# Side-chain swaps in a minibinder against Immunity protein 22

The starting design was a 75-residue minibinder set against bacterial Immunity protein 22. All structures and effects described here came from computed models and interface scores, not from experiments.

Target sequence: MFLEEDDDRFDRVHLWLGTVTDSEDQYEQYFEQDSLPEGVFCPFCKDIGLDEEYDEDYIGIIPLFPKVFSLNKLLVEAAIDESELPAVKAKCKELGITKGNAVLWYSDPDLKISPDKKYNGLTYIGEFRGD

Starting binder sequence: MPRREDRYSFEARNFRELYRKMKEFGLYPDEIGEYYNLYVWDEDKRRWVEIMTKHLRRYLGRGGRPVRIIIERRR

A model of the two together, with the target as the first chain:
């Protein structure tokens, strides 16, 4: 099916934010898939329910360590449209997130991400219009 | 300690490669716009375009094509 190819996959993004205390190398290991045997998937893929490798063309794994930044500074790195910022900030207020050192975004409009767990220490914020 | 240069010139196909390169150079994303300018080669306009990091989605991840990038210290 090729009809979905006319849509820009970046139109929808999933967003995670958080404060990670792991080393940068430990944080990155969650996403490493190049060294895995065929049919074995990295922890990120397992956590979001993928039975395949995530697409590296559509992910932003953005470590800001060692500093911790205000929410506004974090959201500069989020790949969300500016029109979505009020909704993102409202959700972050609900979740008690005012600062962090890591931003993760992934564009896959077919995924449904559970908000009930942490992803590499990050909190799932939601699915938003991409920038 | 990583040595900081005034100018970095490289290619990246997506954000994953971009941030791996920046890590290799010892650059952090928050330094773009404050201490460094970021430019991409725009094939349609045939010129370098100064751009913010979050807007690189207009160029990166588009069919896996390498994109030419310059990160240059602000004067």
């Amino acid at each position: 099916m090729f009809l979905e190819e006319d849509d820009d996959r970046f139109d929808r993004v999933h967003l995670w934010l958080g404060t990670v205390t792991d080393s940068e190398d430990q944080y990155e290991q969650y996403f490493e898939q190049d060294s895995l045997p065929e049919g074995v998937f990295c922890p990120f893929c397992k956590d979001i329910g993928l039975d395949e490798e995530y697409d590296e063309d559509y992910i932003g794994i953005i470590p800001l360590f060692p500093k911790v930044f205000s929410l506004n500074k974090l959201l500069v790195e989020a790949a969300i449209d500016e029109s979505e910022l009020p909704a993102v900030k409202a959700k972050c207020k609900e979740l008690g997130i005012t600062k962090g050192n890591a931003v993760l975004w992934y564009s896959d409009p077919d995924l449904k991400i559970s908000p009930d767990k942490k992803y590499n220490g990050l909190t799932y914020i939601g699915e938003f219009r991409g920038d | 300690m990583p040595r900081r240069e005034d100018r970095y010139s490289f290619e990246a196909r997506n954000f994953r490669e971009l941030y791996r390169k920046m890590k290799e150079f010892g650059l952090y994303p928050d330094e773009i716009g404050e201490y460094y300018n970021l430019y991409v080669w725009d094939e349609d306009k045939r010129r370098w375009v100064e751009i913010m990091t979050k807007h690189l989605r207009r160029y990166l991840g588009r069919g896996g094509r390498p994109v030419r990038i310059i990160i240059e210290r602000r004067r």

Residues belong to the binder unless marked as the target's. On the first helix, F15 and Y19 rested on target W105 and I62, while R16, R20 and K23 formed salt bridges with acidic target residues. In the following loop, P29 lay against target I62 and L64. The second helix reached target F10 through R57 and R62.

## Candidate 1: R to E at position 16, R to E at 57, L to W at 60

R16 had paired with target E28 and E32, R57 had hydrogen-bonded to the backbone of target F10 and A79, and L60 had grazed target F10. The candidate was inferior to the start by the score. No reliable binding arrangement emerged, possibly because two charge reversals faced an acidic surface.

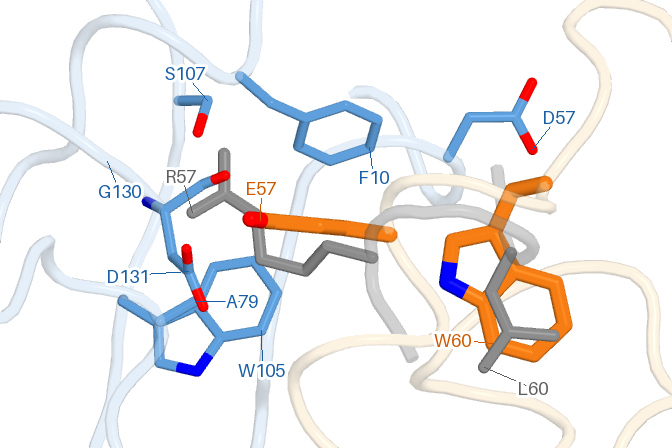
R to E at 57 and L to W at 60, with old side chains gray, new ones orange, and target residues including F10, A79 and W105 blue. Each close-up shows one of several predicted models, with close polar atoms joined by dashes; the text counts only contacts that most of the models share.

## Candidate 2: G to R at position 61

G61, on the second helix, had only brushed target D57. The modelled interaction got stronger, making this the running best. R61 formed a salt bridge with target E4, and K54 gained one with target D131. A long, positive side chain probably suited the target's acidic N-terminal loop.

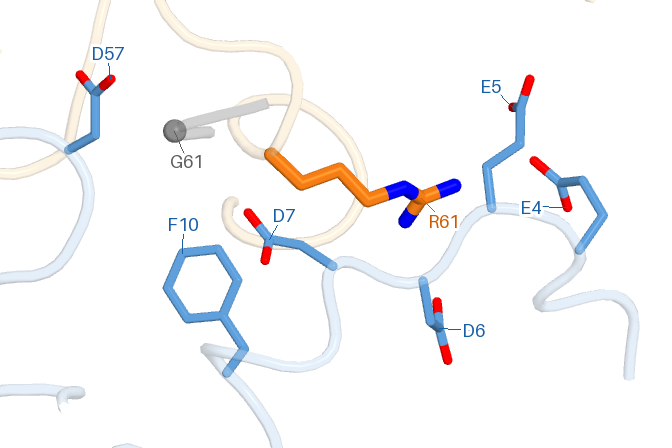
G to R at 61 beside target E4, E5, D6, D7 and F10.

## Candidate 3: K to L at position 54

K54, also on the second helix, had paired with target D131. The swap was inferior by the score and was dropped. Leucine hardly reached that aspartate, and R57 took over the pairing while losing its hold on target F10. The missing charge was a likely cause.

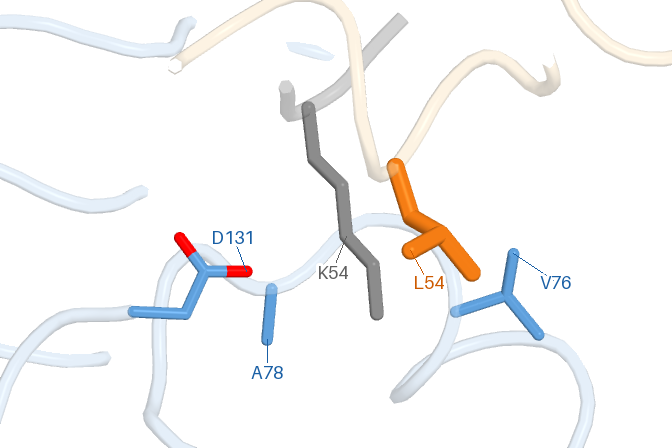
K to L at 54 near target V76, A78 and D131.

## Candidate 4: R to N at position 57

R57 had hydrogen-bonded to the backbone of target F10 and D131. This candidate was superior by the score and became the running best. The binder shifted, with N57 bonding to the backbone of target D57 and I59 and F15 settling onto target G60 and I62. The shorter polar side chain may have allowed a closer fit against the target's strand.

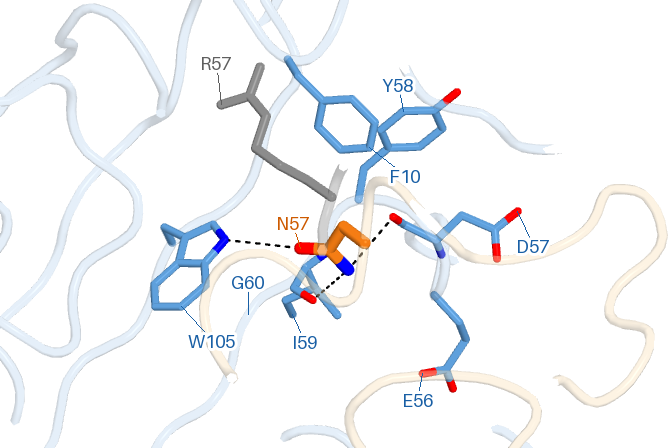
R to N at 57 among target F10, D57, I59 and W105.

## Candidate 5: R to Y at position 20, K to L at 54, R to E at 62

R20 and R62 had made only marginal contacts, whereas K54 had paired with target D131, bonded to the backbone of target V76 and lain along target E77 to A79. The modelled interaction got much weaker, and no dependable placement was found. Removing three positive charges plausibly hurt, though the swaps could not be separated.

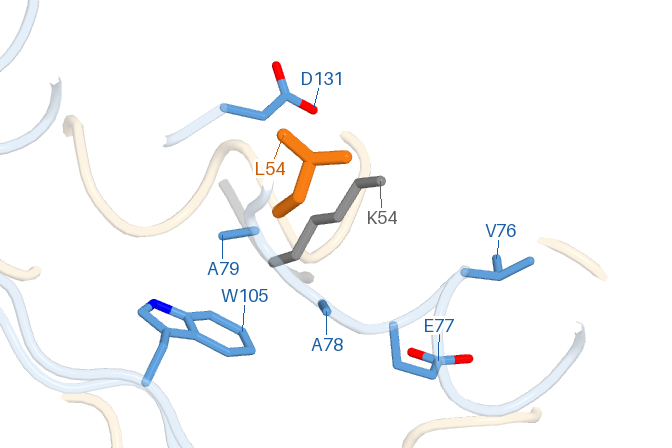
K to L at 54, overlaid on the earlier pose, near target V76, W105 and D131.

## Candidate 6: R to N at position 16, D to N at 44, Y to E at 59

R16 had formed salt bridges with target E32 and E56, while D44 and Y59 had skimmed target F2. By the score, the result was far inferior. The binder moved, N16 kept only target I61, and the other two positions made no lasting contact. Losing the arginine's bridges probably contributed.

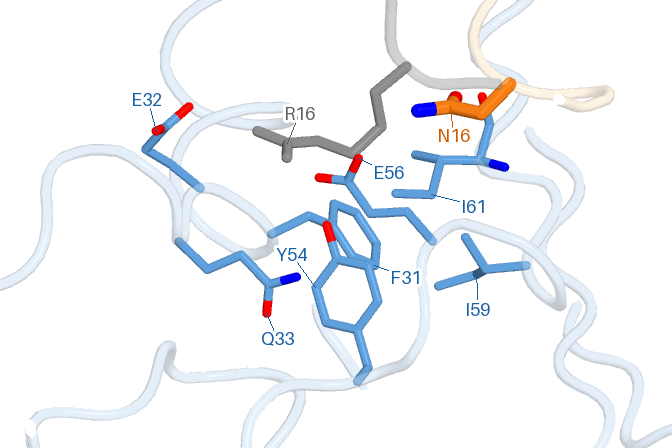
R to N at 16 with target F31, E32, E56 and I61.

## Candidate 7: K to E at position 54, N to E at 57

K54 had paired with target D131, and N57 had bonded to the target's backbone. The modelled interaction weakened sharply, leaving no trustworthy pose. Two glutamates were probably repelled by target D57 and D131.

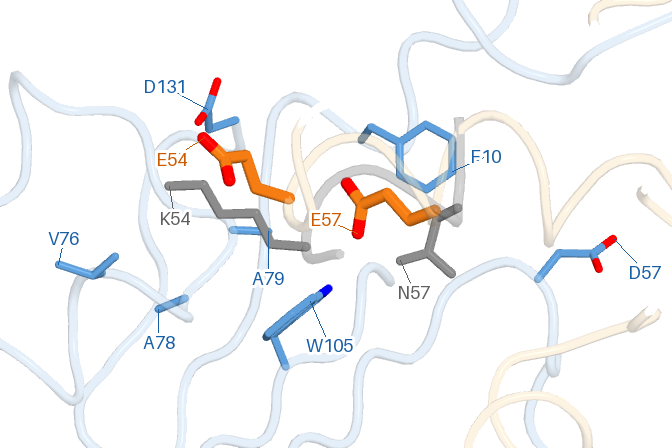
K to E at 54 and N to E at 57, overlaid on the earlier pose, near target F10, D57 and D131.

## Candidate 8: Y to R at position 28, D to R at 44

Both loop residues had sat at the rim, Y28 near target F65 and P66, and D44 near target F2. The pair was superior by the score and was carried forward. R28 had no stable partner, R44 brushed target L3, E4 and E5, and K23 gained a salt bridge with target D25. General charge attraction may explain more than any single contact.

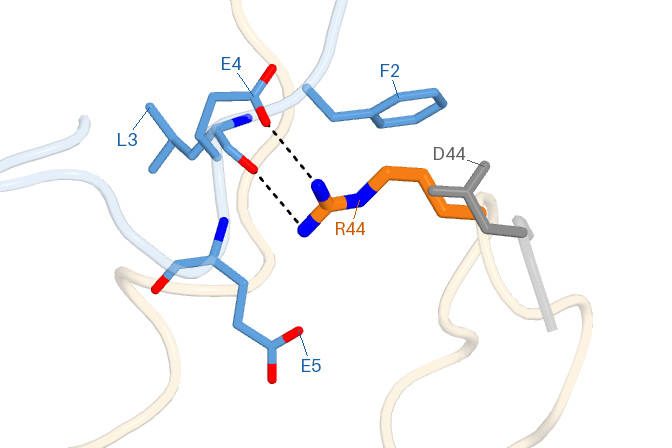
D to R at 44 beside target F2, L3, E4 and E5.

## Candidate 9: E to R at position 5

The binder's E5, in a loop, had no lasting target contact. The modelled interaction was essentially unchanged, so the running best stayed. R5 found no partner either, suggesting that added positive charge did not help everywhere.

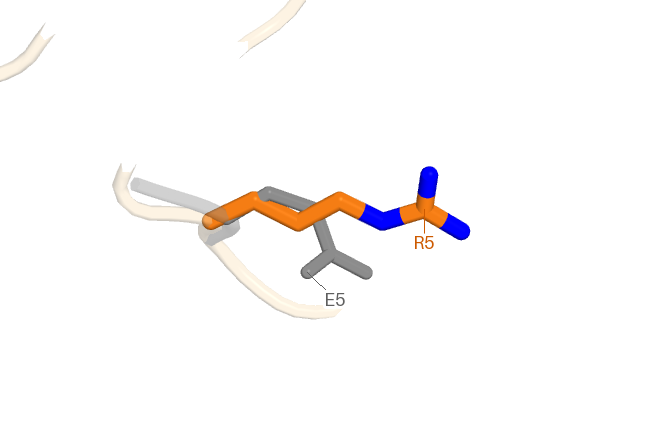
E to R at 5, with no target residue near enough to draw.

## Candidate 10: D to E at position 30

The loop residue D30 had leaned on target F69. The modelled interaction got weaker. E30 touched target F65 instead, and P29 picked up target P63, but these contacts did not explain the decline.

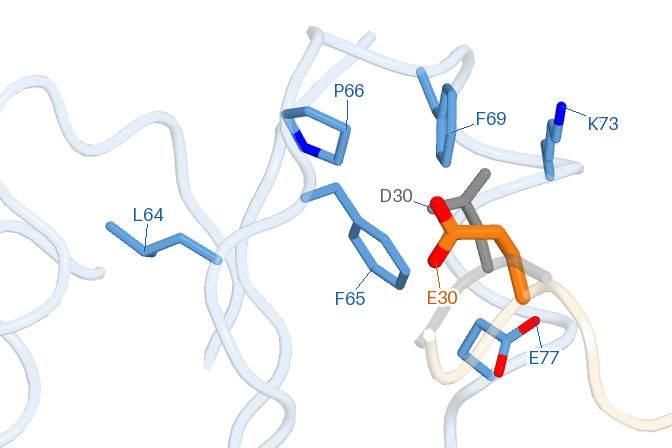
D to E at 30 near target F65, P66 and F69.

## Candidate 11: R to I at position 28

R28 had lacked a consistent partner. The candidate was far inferior by the score. I28 reached target P66, but N57 lost a hydrogen bond to target W105. Extra hydrophobic contact apparently did not offset the lost charge or the changes elsewhere.

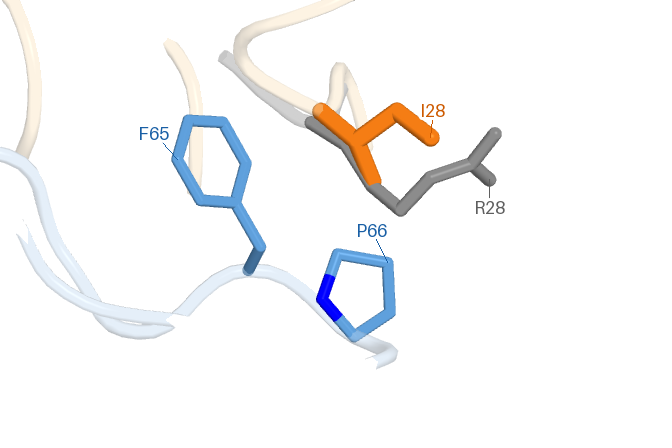
R to I at 28 beside target F65 and P66.

## Candidate 12: R to F at position 62

R62, on the second helix, had lightly touched target D57. The modelled interaction became much weaker. F62 found nothing steady to rest on, and the bond from N57 to target W105 disappeared. Arginine may have supplied attraction at a distance.

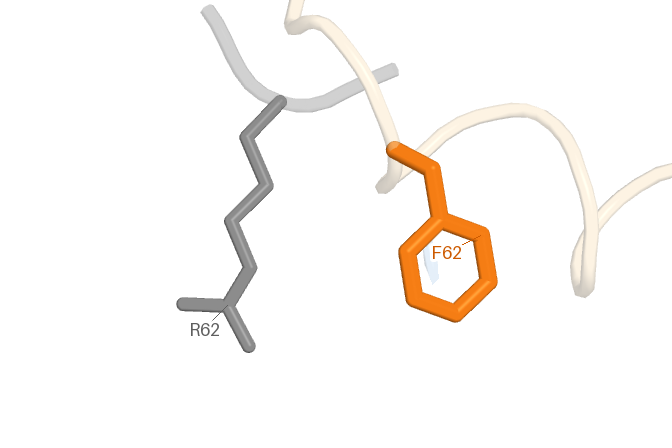
R to F at 62, with the old binder overlaid on the new pose and no target residue near enough to draw.

## Candidate 13: D to E at position 30, M to A at 52

D30 had contacted target F69, and the loop residue M52 had grazed target V76. The combination proved far inferior by the score. E30 moved to target F65, A52 had no partner, and N57 lost its bond to target W105. Trimming methionine may have unsettled the nearby helix.

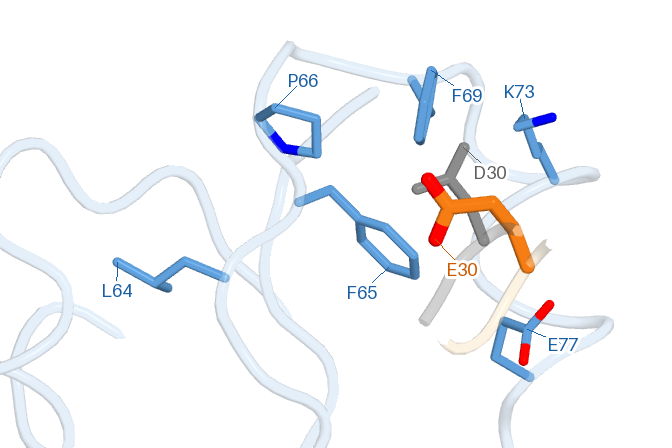
D to E at 30 with target L64, F65 and F69.

## Candidate 14: E to R at position 5, D to E at 30

E5 had been clear of the target, while D30 had touched target F69. The modelled interaction got far weaker. R5 stayed unengaged, E30 met target F65, and N57 again let go of target W105. The contacts did not readily explain so large a drop.

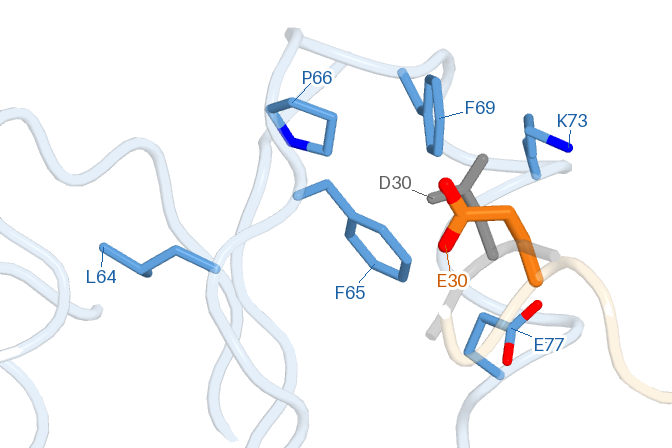
D to E at 30 alongside target F65, F69 and K73.

## Candidate 15: Y to S at position 19

Y19 had hydrogen-bonded to target E24 and lain against target E28 and P63. Serine was far inferior by the score. It bonded to the backbone of target I61, but N57 lost its bonds to target D57 and I59. The aromatic ring's bulk probably helped seat the binder.

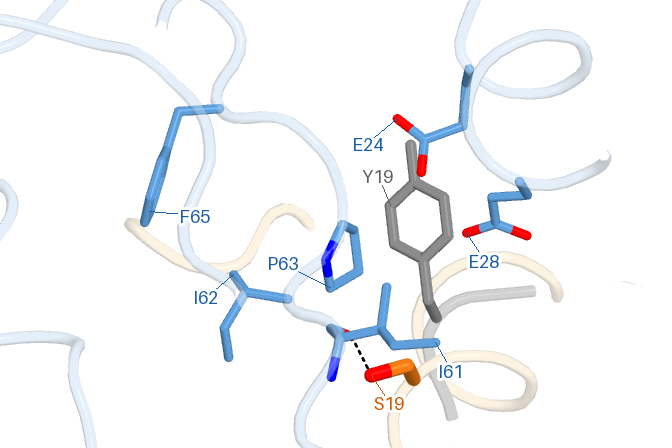
Y to S at 19 among target E24, E28, I61 and P63.

## Candidate 16: R to Q at position 16, K to L at 23, K to P at 45

R16 had paired with target E32 and E56, and K23 with target D25 and E28, while K45 had no partner. The modelled interaction weakened greatly. In a shifted pose, Q16 bonded to the backbone of target I61, L23 met target P63, and P45 remained free. These neutral contacts seemed poor substitutes for the salt bridges.

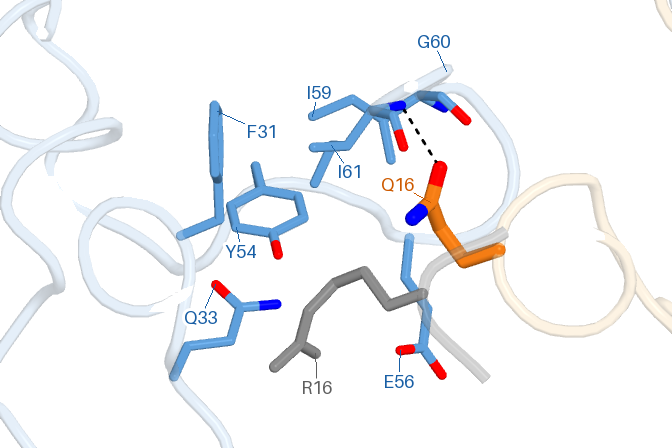
R to Q at 16 near target F31, E56, I59 and I61.

## Candidate 17: D to E at position 30, N to L at 37, E to P at 50

D30 had rested on target F69, while N37 and E50, both in strands, had no regular target contact. The candidate was superior by the score and became the running best. The binder shifted, E30 met target F65, and N14 gained hydrogen bonds to target E56 and D57. L37 and P50 stayed off the interface. Since E30 alone had been unfavorable, one or both probably helped indirectly, perhaps by adjusting the fold.

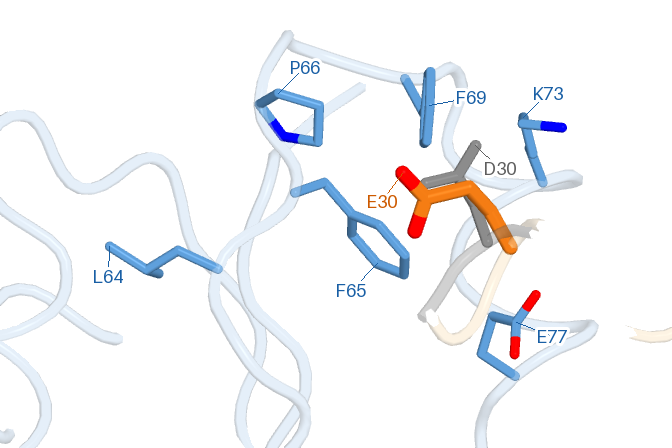
D to E at 30 near target L64, F65 and F69.

## The final design

Candidate 17 was the overall best, far superior to the start by the score, with a confidently predicted interface. It carried seven new residues: R28, E30, L37, R44, P50, N57 and R61.

Final binder sequence: MPRREDRYSFEARNFRELYRKMKEFGLRPEEIGEYYLLYVWDERKRRWVPIMTKHLNRYLRRGGRPVRIIIERRR

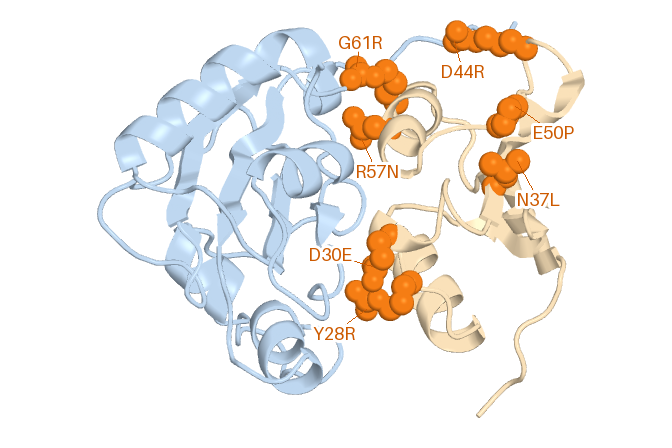
The final complex, with the target pale blue, the binder pale orange, and side chains that differ from the start as orange spheres.

## What this target wants from a binder

The predictions favored positive side chains around a hydrophobic center. In the final model, R16, R28, R44, R58 and R61 formed salt bridges with target E28, E24, D6, D131 and D11, respectively. Aromatic F15 covered target W105, Y19 and P29 lay along target I62 and P63, and L60 met target F10. The models also preferred lysine at 54, beside target A78 and A79, and a short, neutral hydrogen-bonding side chain at 57 to meet the target's backbone.

They disfavored shrinking Y19 to serine, trading the positive residues at 28, 54 or 62 for hydrophobic ones, and combinations that removed R16 or put glutamate on the second helix. Glutamate at 30 was favored only in the company of L37 and P50, so those three are best kept together.